A methionine on a target β-strand, with several binder side chains gathered around it, marks this site on a DUF4468 domain-containing protein from Acinetobacter. The site is a sheet of nonpolar residues bordered by polar and charged ones, and a 71-residue minibinder meets it with four strands.

Target sequence: MRKKNYLYFLFLMLITANNVSASEDQLSTLILKVNAKSSSNAEIDLMENKLIERASWKIKCQYKVFEDMKACIMSKGPISILHVNNQYIVNIGEKQLKNNPVFIHIDNKEILQEREGLFRNSSELIKQFKRGNYAFTRFYNNKKQLIENKVSLNGFTDAFNDMEVQFSKLGNDKNYSF

Starting binder: VIVRRFGDFLVVRYLVKPPGAKKPRYVIAVYSYKQRTAQYHYLDDDEDDPDAEVSEADQAVGRRIIAEALQ

Co-folded model of the target and the binder:
Amino acid sequence: MRKKNYLYFLFLMLITANNVSASEDQLSTLILKVNAKSSSNAEIDLMENKLIERASWKIKCQYKVFEDMKACIMSKGPISILHVNNQYIVNIGEKQLKNNPVFIHIDNKEILQEREGLFRNSSELIKQFKRGNYAFTRFYNNKKQLIENKVSLNGFTDAFNDMEVQFSKLGNDKNYSF
Amino acid sequence: VIVRRFGDFLVVRYLVKPPGAKKPRYVIAVYSYKQRTAQYHYLDDDEDDPDAEVSEADQAVGRRIIAEALQ
């Protein structure tokens, strides 16, 4: 069972938990109505899946008002993308061995590598993230263990666009009300 | 500690272990040569505080590394 299946299971359990002893007929009726509206259920499932996929990417933004410095980071697993002022930086790996390459490929595309996982050709890599389904990463950690990850890129484009919107609003908050 | 220059930025990635922490945490710092300041981000997830900013103590470690690299 994948994370999406666990979320459906948890959602269903939340619906049933409040009504276990007294509302079995109400819960059964609700379940039947949900099943009878299969096309409506499919649309709800798609919306929930998109929200879950988006939420799997964490976004944090900071603005240093006096220095006028804008930064956002979006991350999932070993992948982090930073937008600092007018530059993007793709960082792959968290606890990797110094002076060693980090490898990545998206789906069945060419393997890319960069020493220490700080990738210089960020715009092309970001395009591949937007179009891809899975990123496969490989690096040695600081304990000299080989770490390989398969990272779903579902929700990446939505998260990246959300980060860009948040980034564009930094600085517009300079005129705080008291 | 990893220190790499990216144009107008110096990128620093380093490990910290806050007092009382069970596991070390990674920080990425991006220092701007033009603005003479850095932004700091934790790279690992913290389920207890997902919105946590990098602590002043953890930023101080990065400031020292940046200062040494700029000499």
């Amino acid at each position: 069972m994948r994370k999406k299946n666990y979320l459906y299971f948890l959602f269903l359990m939340l619906i049933t938990a409040n009504n276990v002893s007294a509302s079995e007929d109400q819960l059964s009726t609700l379940i039947l109505k949900v099943n009878a509206k299969s096309s409506s259920n499919a649309e709800i499932d798609l919306m929930e899946n998109k929200l879950i996929e988006r939420a799997s990417w964490k976004i944090k933004c900071q603005y240093k008002v006096f220095e006028d410095m804008k930064a956002c980071i979006m991350s999932k697993g070993p992948i982090s993308i930073l937008h600092v002022n007018n530059q993007y930086i793709v960082n792959i790996g968290e606890k990797q061995l110094k002076n060693n390459p980090v490898f990545i490929h998206i789906d069945n595309k060419e393997i890319l590598q960069e020493r220490e996982g700080l990738f210089r050709n960020s715009s092309e890599l970001i395009k591949q993230f937007k179009r891809g389904n899975y990123a496969f990463t490989r690096f040695y950690n600081n304990k000299k263990q080989l770490i390989e990850n398969k990272v779903s890129l579902n929700g990446f484009t939505d998260a990246f666009n959300d980060m860009e919107v948040q980034f564009s609003k930094l600085g517009n908050d300079k005129n705080y009300s008291f | 500690v990893i220190v790499r220059r990216f144009g107008d930025f110096l990128v620093v990635r380093y490990l910290v272990k806050p007092p009382g922490a069970k596991k070390p945490r990674y920080v990425i710092a991006v220092y701007s040569y033009k603005q003479r300041t850095a932004q700091y981000h934790y790279l690992d997830d913290d389920e207890d505080d997902p919105d946590a900013e990098v602590s002043e103590a953890d930023q101080a470690v990065g400031r020292r590394i940046i200062a040494e690299a700029l000499q």

All structures and outcomes here are computed predictions, and none comes from an experiment. Each step makes substitutions in the parent sequence, meaning the best binder so far, and is compared with it.

Q: Binder Val30 rests against target Val84 and Ile89, while binder Leu43, in a loop, only grazes target Ile73, Ser80 and Asn91. Does Val30Leu/Leu43Phe improve predicted binding?

A: No, it is a large predicted regression. Leu30 trades target Ile89 for Leu82, Phe43 leans on target Ile73, and binder Ile28, Thr37 and Gln39 each lose some packing. The added bulk may disturb the fit between the sheets, but this step cannot separate the two substitutions.

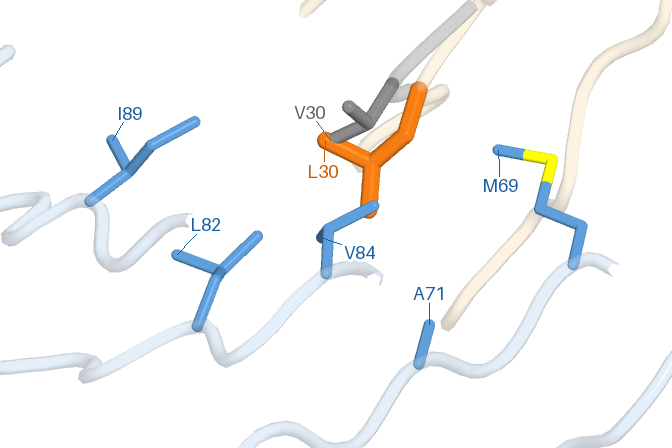
Val30Leu is shown with the old side chain gray, the new one orange, and target Met69, Ala71, Leu82, Val84 and Ile89 blue. Dashes in these pictures mark polar contacts in a single prediction; the text goes by what most predictions agree on, which may be fewer bonds.

Q: Leu43Ser puts a small polar side chain where the leucine skims target Ile73, Ser80 and Asn91. Which direction does predicted binding move?

A: Downward, and steeply. The variant cannot be placed reliably on the target. The leucine's light contacts do not explain so large a loss, although it may support the binder's own loop.

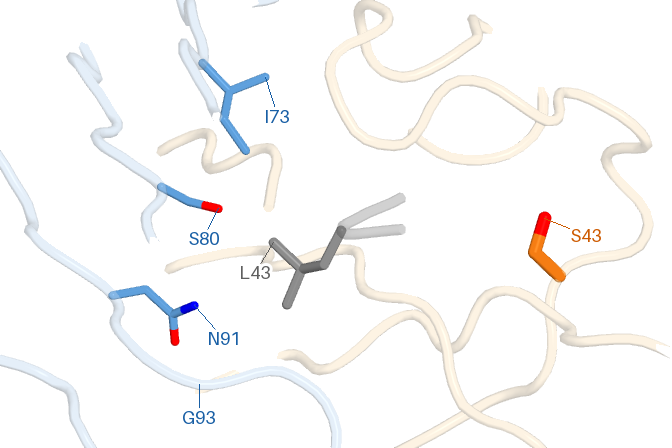
Leu43Ser is laid onto the parent's pose beside target Ile73, Ser80 and Asn91.

Q: Binder Ile2 lies against target Glu116, and binder Asp45 forms a salt bridge with target Lys58. How does Ile2Leu/Asp45Asn bind compared with the parent sequence?

A: It is predicted to bind about as the parent does, and is not kept. Leu2 also reaches target Leu118, while neutral Asn45 gives up the salt bridge. Either that bridge is worth little or the two changes offset each other.

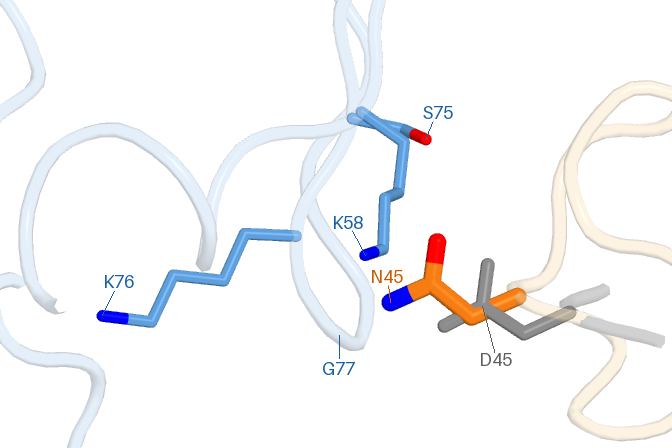
Asp45Asn appears with target Lys58, Ser75, Lys76 and Gly77.

Q: Binder Arg4 pairs with target Glu114, hydrogen-bonds to the Arg115 backbone and touches Leu118. Binder Thr37 hydrogen-bonds to target Lys64 and touches Glu67 and Met69. Which direction does predicted affinity move with Arg4Ile/Thr37Arg?

A: Far downward, with no dependable binding geometry. Isoleucine cannot make the arginine's polar contacts, and Arg37 would bring a long, positive side chain close to target Lys64. Either could be responsible.

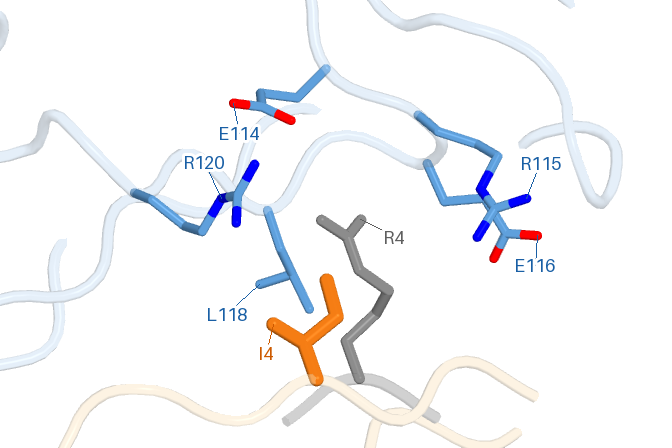
Arg4Ile is shown among target Glu114, Arg115, Leu118 and Arg120.

Q: Leu43Phe alone enlarges the residue that brushes target Ile73, Ser80 and Asn91. What is the verdict: tighter, looser or the same binding?

A: Much looser, by prediction, and the binder finds no settled position. This substitution is therefore harmful without Val30Leu. Since serine also fails here, the loop seems to need leucine's size and shape as well as its nonpolar character.

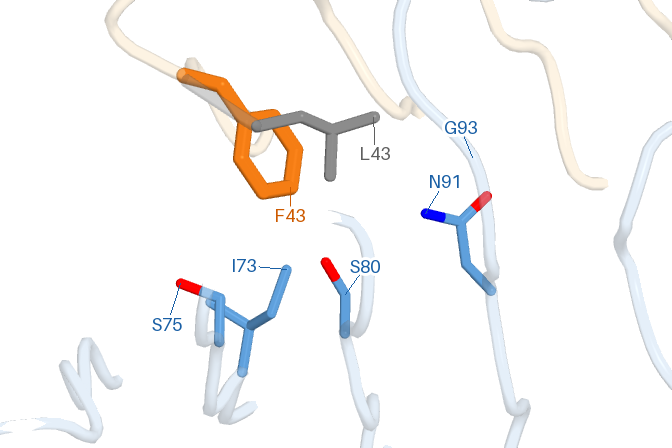
Leu43Phe is drawn with target Ile73, Ser75, Ser80 and Asn91.

Q: Phe6, on the binder's first strand, lies against target Leu118 and Arg120. Does Phe6Arg represent an improvement in predicted binding?

A: No, a regression is predicted. The binder docks differently, with Arg6 forming a salt bridge to target Glu48, hydrogen-bonding to Asn49 and touching Ile52. A positive charge is probably unwelcome in the original spot, beside a leucine and another arginine.

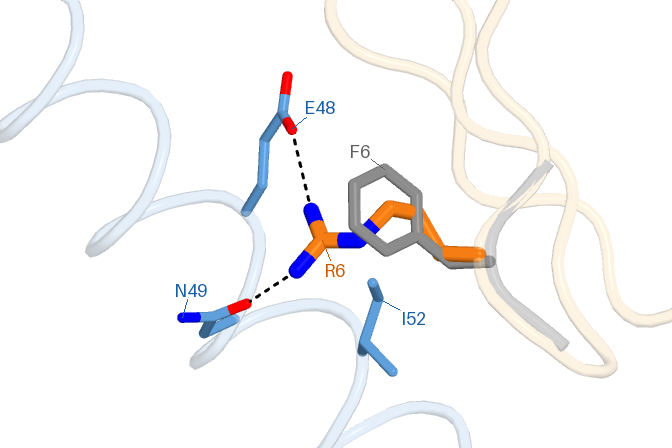
Phe6Arg is shown near target Glu48, Asn49 and Ile52, with the old binder laid onto the new pose.

Q: Binder Lys17 sits in a loop with no lasting target contact, whereas binder Asp45 pairs with target Lys58. Which way does modelled binding move with Lys17Leu/Asp45Glu?

A: Sharply downward, leaving no trustworthy model of the complex. The contacts offer no explanation, since glutamate keeps the negative charge and position 17 has no steady partner to lose.

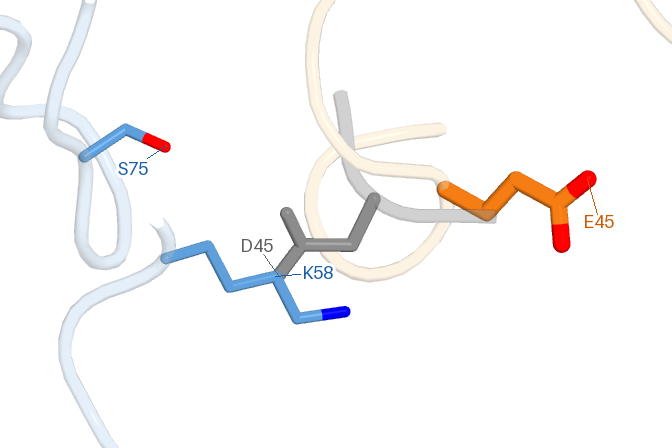
Asp45Glu is laid onto the parent's pose near target Lys58 and Ser75.

Q: Arg13, on the binder's second strand, hydrogen-bonds to target Asn91 and the Glu116 backbone. Binder Val30 contacts target Val84 and Ile89. How does Arg13Ala/Val30Ile compare with the parent sequence?

A: It is predicted to bind far more weakly, and its placement is uncertain. Alanine removes the arginine's reach and hydrogen bonds, while isoleucine adds just one carbon. The first looks the likelier cause, though the pair cannot prove it.

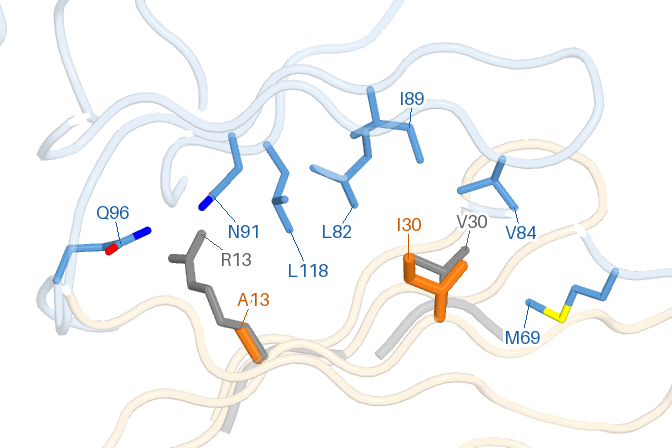
Arg13Ala/Val30Ile appears with target Leu82, Val84, Ile89, Asn91 and Gln96.

Q: Phe6Met replaces the ring beside target Leu118 and Arg120 with an unbranched side chain. Which direction does computed affinity move?

A: Upward, and Phe6Met enters the parent sequence. Met6 keeps both neighbours and also reaches target Ile89, although binder Asp45 loses its packing against target Lys58. A flexible nonpolar chain probably follows this surface better than a rigid ring, without the charge that arginine brings.

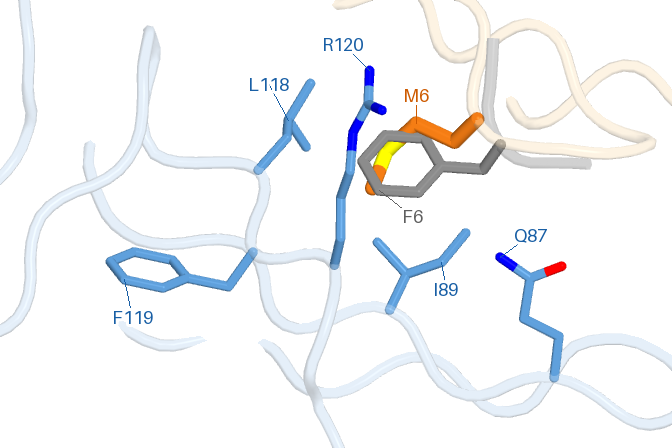
Phe6Met is shown among target Gln87, Ile89, Leu118 and Arg120.

Q: Binder Arg4 bridges to target Glu114 and bonds to the Arg115 and Leu118 backbones, but lies near the positive charges of Arg115 and Arg120. Is binding with Arg4Glu tighter, looser or the same?

A: About the same in the prediction, so Arg4 stays. Glu4 still touches target Leu118 and forms a salt bridge with Arg120 instead. This patch offers partners of both signs, so one pairing plausibly replaces the other.

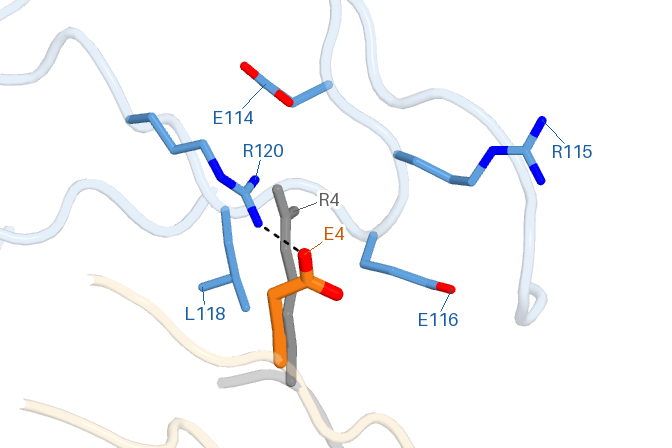
Arg4Glu is drawn with target Glu114, Arg115, Leu118 and Arg120.

Q: Binder Val1 hardly meets target Lys98, and binder Leu43 sits lightly by target Ile73, Ser80 and Asn91. Is Val1Ile/Leu43Gly an improvement in predicted binding?

A: No, it is a predicted regression. Ile1 remains peripheral, while the Gly43 backbone gains a hydrogen bond to target Ser80, and further hydrogen bonds appear elsewhere. Glycine may loosen the loop enough to outweigh them, which would fit the other Leu43 replacements, but its effect is not isolated.

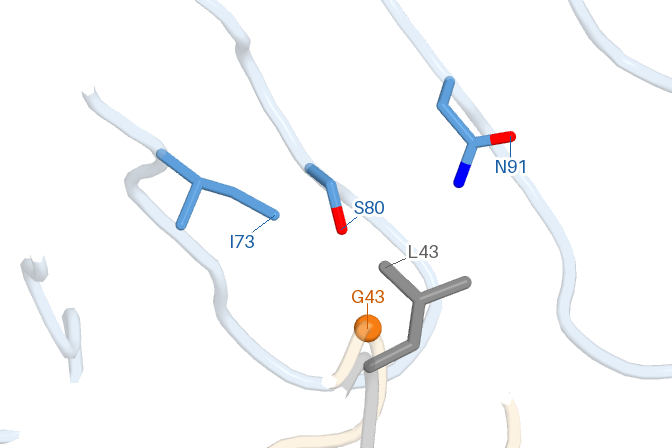
Leu43Gly appears beside target Ile73, Ser80 and Asn91.

Q: Tyr26, on the binder's third strand, rests on Glu94 and Lys95 in a target loop. Which direction does predicted binding move with Tyr26Glu?

A: Upward, and the substitution joins Phe6Met in the parent sequence. Glu26 lies along target Lys95 and hydrogen-bonds to its backbone, and the backbone of binder Pro24 also bonds to that lysine. Binder Arg13 switches its backbone partner from target Glu116 to Gly93, while Met6 loses target Ile89. A better polar match to the loop, perhaps helped by the lysine's charge, is the likely benefit.

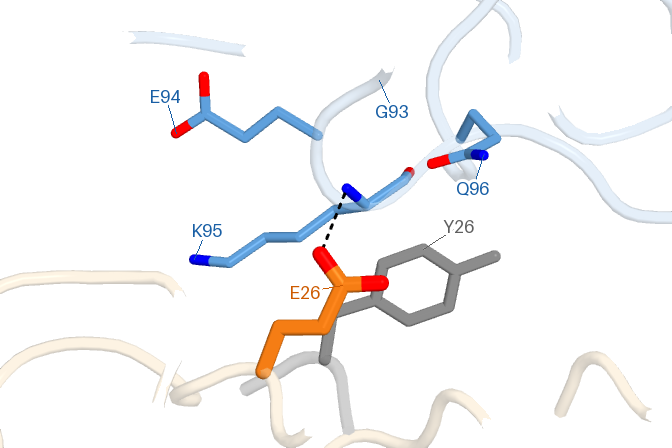
Tyr26Glu is shown with target Gly93, Glu94, Lys95 and Gln96.

Q: Binder Val30 now contacts only target Val84. How does the Val30Ile variant bind compared with the parent sequence?

A: It is expected to bind much as the parent does, so valine remains. Ile30 adds contact with target Leu82 to no evident benefit. This tolerance points to Arg13Ala as the trouble in the earlier pair, although the parent has since changed.

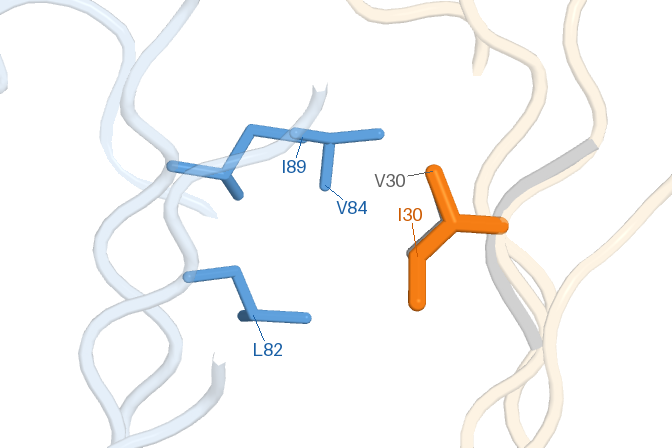
Val30Ile is drawn beside target Leu82, Val84 and Ile89.

Q: Binder Arg13 now hydrogen-bonds to target Asn91, Gln96 and the Gly93 backbone. Which direction does predicted affinity move with Arg13Leu?

A: Downward by a large margin, and no convincing complex forms. Leucine's side chain can make none of those bonds. This single substitution suggests that the long, hydrogen-donating arginine anchors the binder in a polar part of the site.

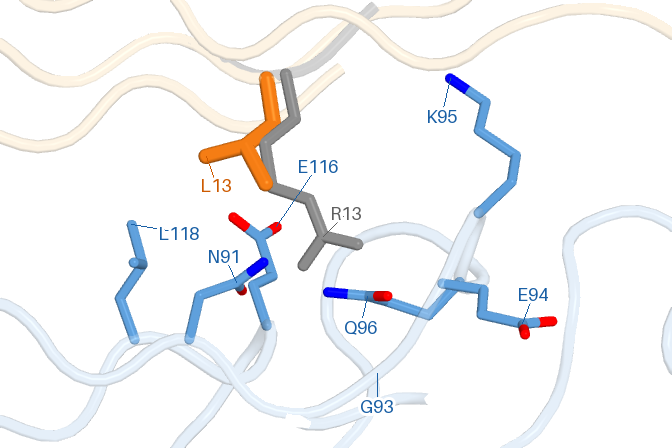
Arg13Leu appears among target Asn91, Gly93, Gln96 and Glu116.

Q: Phe9, on the binder's second strand, covers target Val84 and Gln87. What is the verdict on Phe9Tyr: tighter, looser or the same?

A: Predicted binding is about the same, and the parent stands. Tyr9 keeps both contacts and adds a hydrogen bond to target Asn85. That bond may only repay the cost of taking the polar groups out of water.

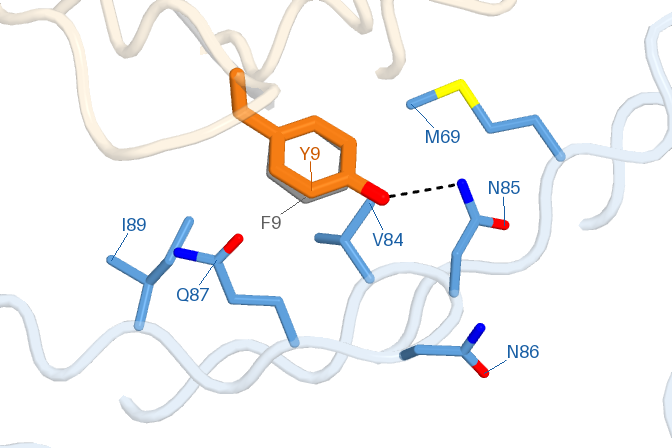
Phe9Tyr is shown with target Val84, Asn85, Gln87 and Ile89.

Q: His41, on the binder's fourth strand, touches target Gln62 and Ile73, while binder Phe9 meets target Val84 and Gln87. Does Phe9Leu/His41Trp improve predicted binding?

A: Yes, an improvement is predicted, and both substitutions are carried forward. Trp41 spreads over target Lys60, Gln62, Ala71, Cys72, Ile73 and Leu82. Leu9 keeps the old contacts and, along with Met6, reaches target Ile89, while binder Gln39 gains a hydrogen bond to target Gln62. Fuller coverage of the sheet probably helps, but neither substitution can be credited alone.

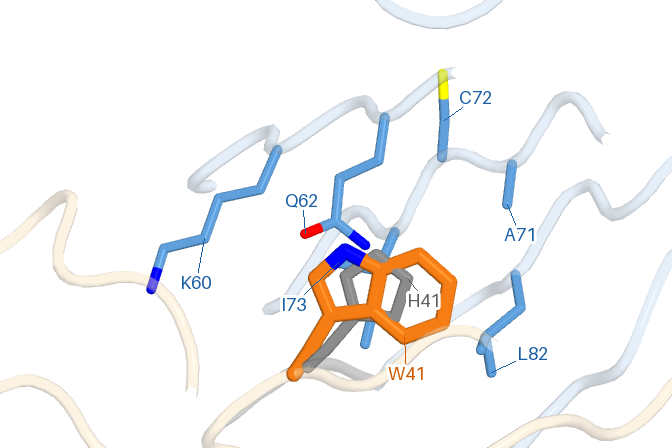
His41Trp is drawn with target Lys60, Gln62, Ala71, Cys72, Ile73 and Leu82.

Q: Gln35, in a binder loop, lies against target Met69 and hydrogen-bonds to Asn85 and the Asp68 backbone. Which way does modelled binding move with Gln35Asn?

A: Nowhere; it stays roughly flat, and glutamine is retained. Asn35 preserves those contacts and adds a bond to the target Glu67 backbone, while binder Gln39 loses its bond to target Gln62. Either amide seems able to serve here.

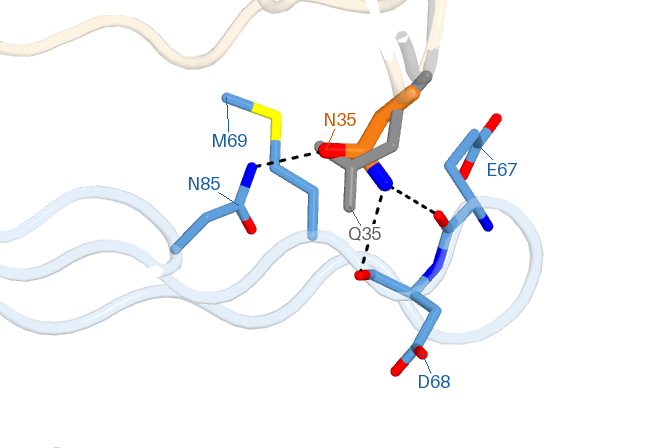
Gln35Asn appears beside target Glu67, Asp68, Met69 and Asn85.

Q: Binder Arg13 bonds to target Asn91, Gly93 and Gln96, and binder Val30 touches target Val84. How does Arg13Asn/Val30Phe bind compared with the parent sequence?

A: It is predicted to bind more weakly, and is set aside. Asn13 scarcely reaches target Asn91. Phe30 contacts target Leu82, Val84 and Ile89, but binder Ile28 and Ser32 lose their packing against target Leu82 and Met69, respectively. Lost hydrogen bonds and crowding by the ring may both contribute.

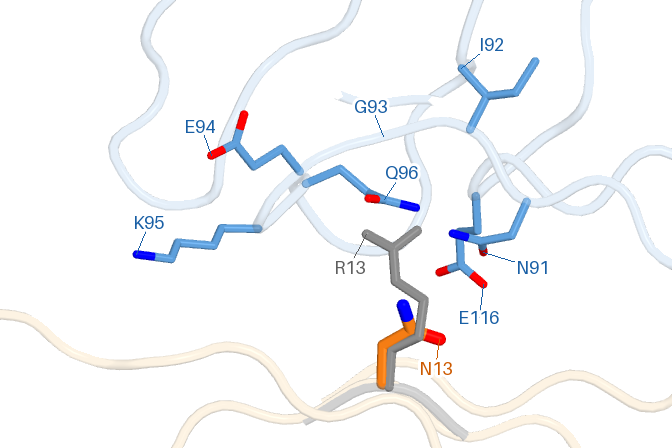
Arg13Asn is shown among target Asn91, Gly93, Gln96 and Glu116.

The best design overall carries Phe6Met/Phe9Leu/Tyr26Glu/His41Trp. It is predicted to bind far better than the starting binder, and its interface is modelled with confidence.

Final binder: VIVRRMGDLLVVRYLVKPPGAKKPREVIAVYSYKQRTAQYWYLDDDEDDPDAEVSEADQAVGRRIIAEALQ

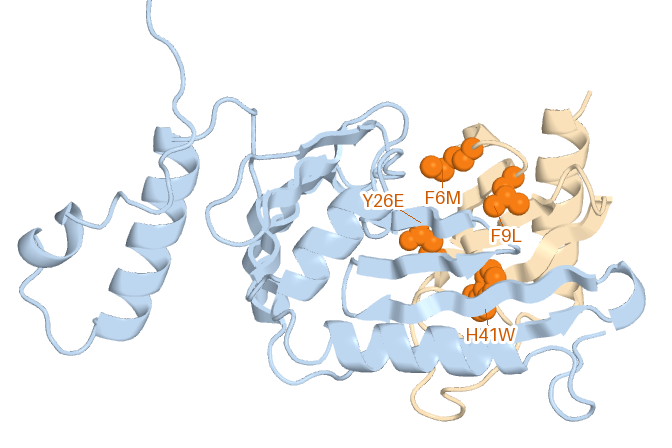
The whole final complex has the target pale blue, the binder pale orange, and side chains that differ from the start as orange spheres.

The predictions favor nonpolar side chains fitted to the target's sheet. Methionine at binder position 6 lies over target Ile89 and Leu118. Leucine at 9 and tryptophan at 41, tested together, cover target Val84 and Ile89 and the patch around Ile73 and Leu82. Valine or isoleucine suffices at 30, where larger residues appear only in losing pairs.

Around that center, they favor arginine at binder position 13 for target Asn91, Gly93 and Gln96, and glutamate at 26 for target Lys95. The best design also retains backbone hydrogen bonds from binder Ala38 and Tyr40 to target Lys64 and Gln62, with binder Ser32, Gln35, Thr37 and Gln39 surrounding target Met69. Binder position 35 accepts either amide, and position 4 accepts arginine or glutamate.

They disfavor shortening binder Arg13, placing arginine at 6, and replacing Leu43, light as its contacts look. An extra hydrogen bond or nonpolar contact does not by itself ensure tighter predicted binding.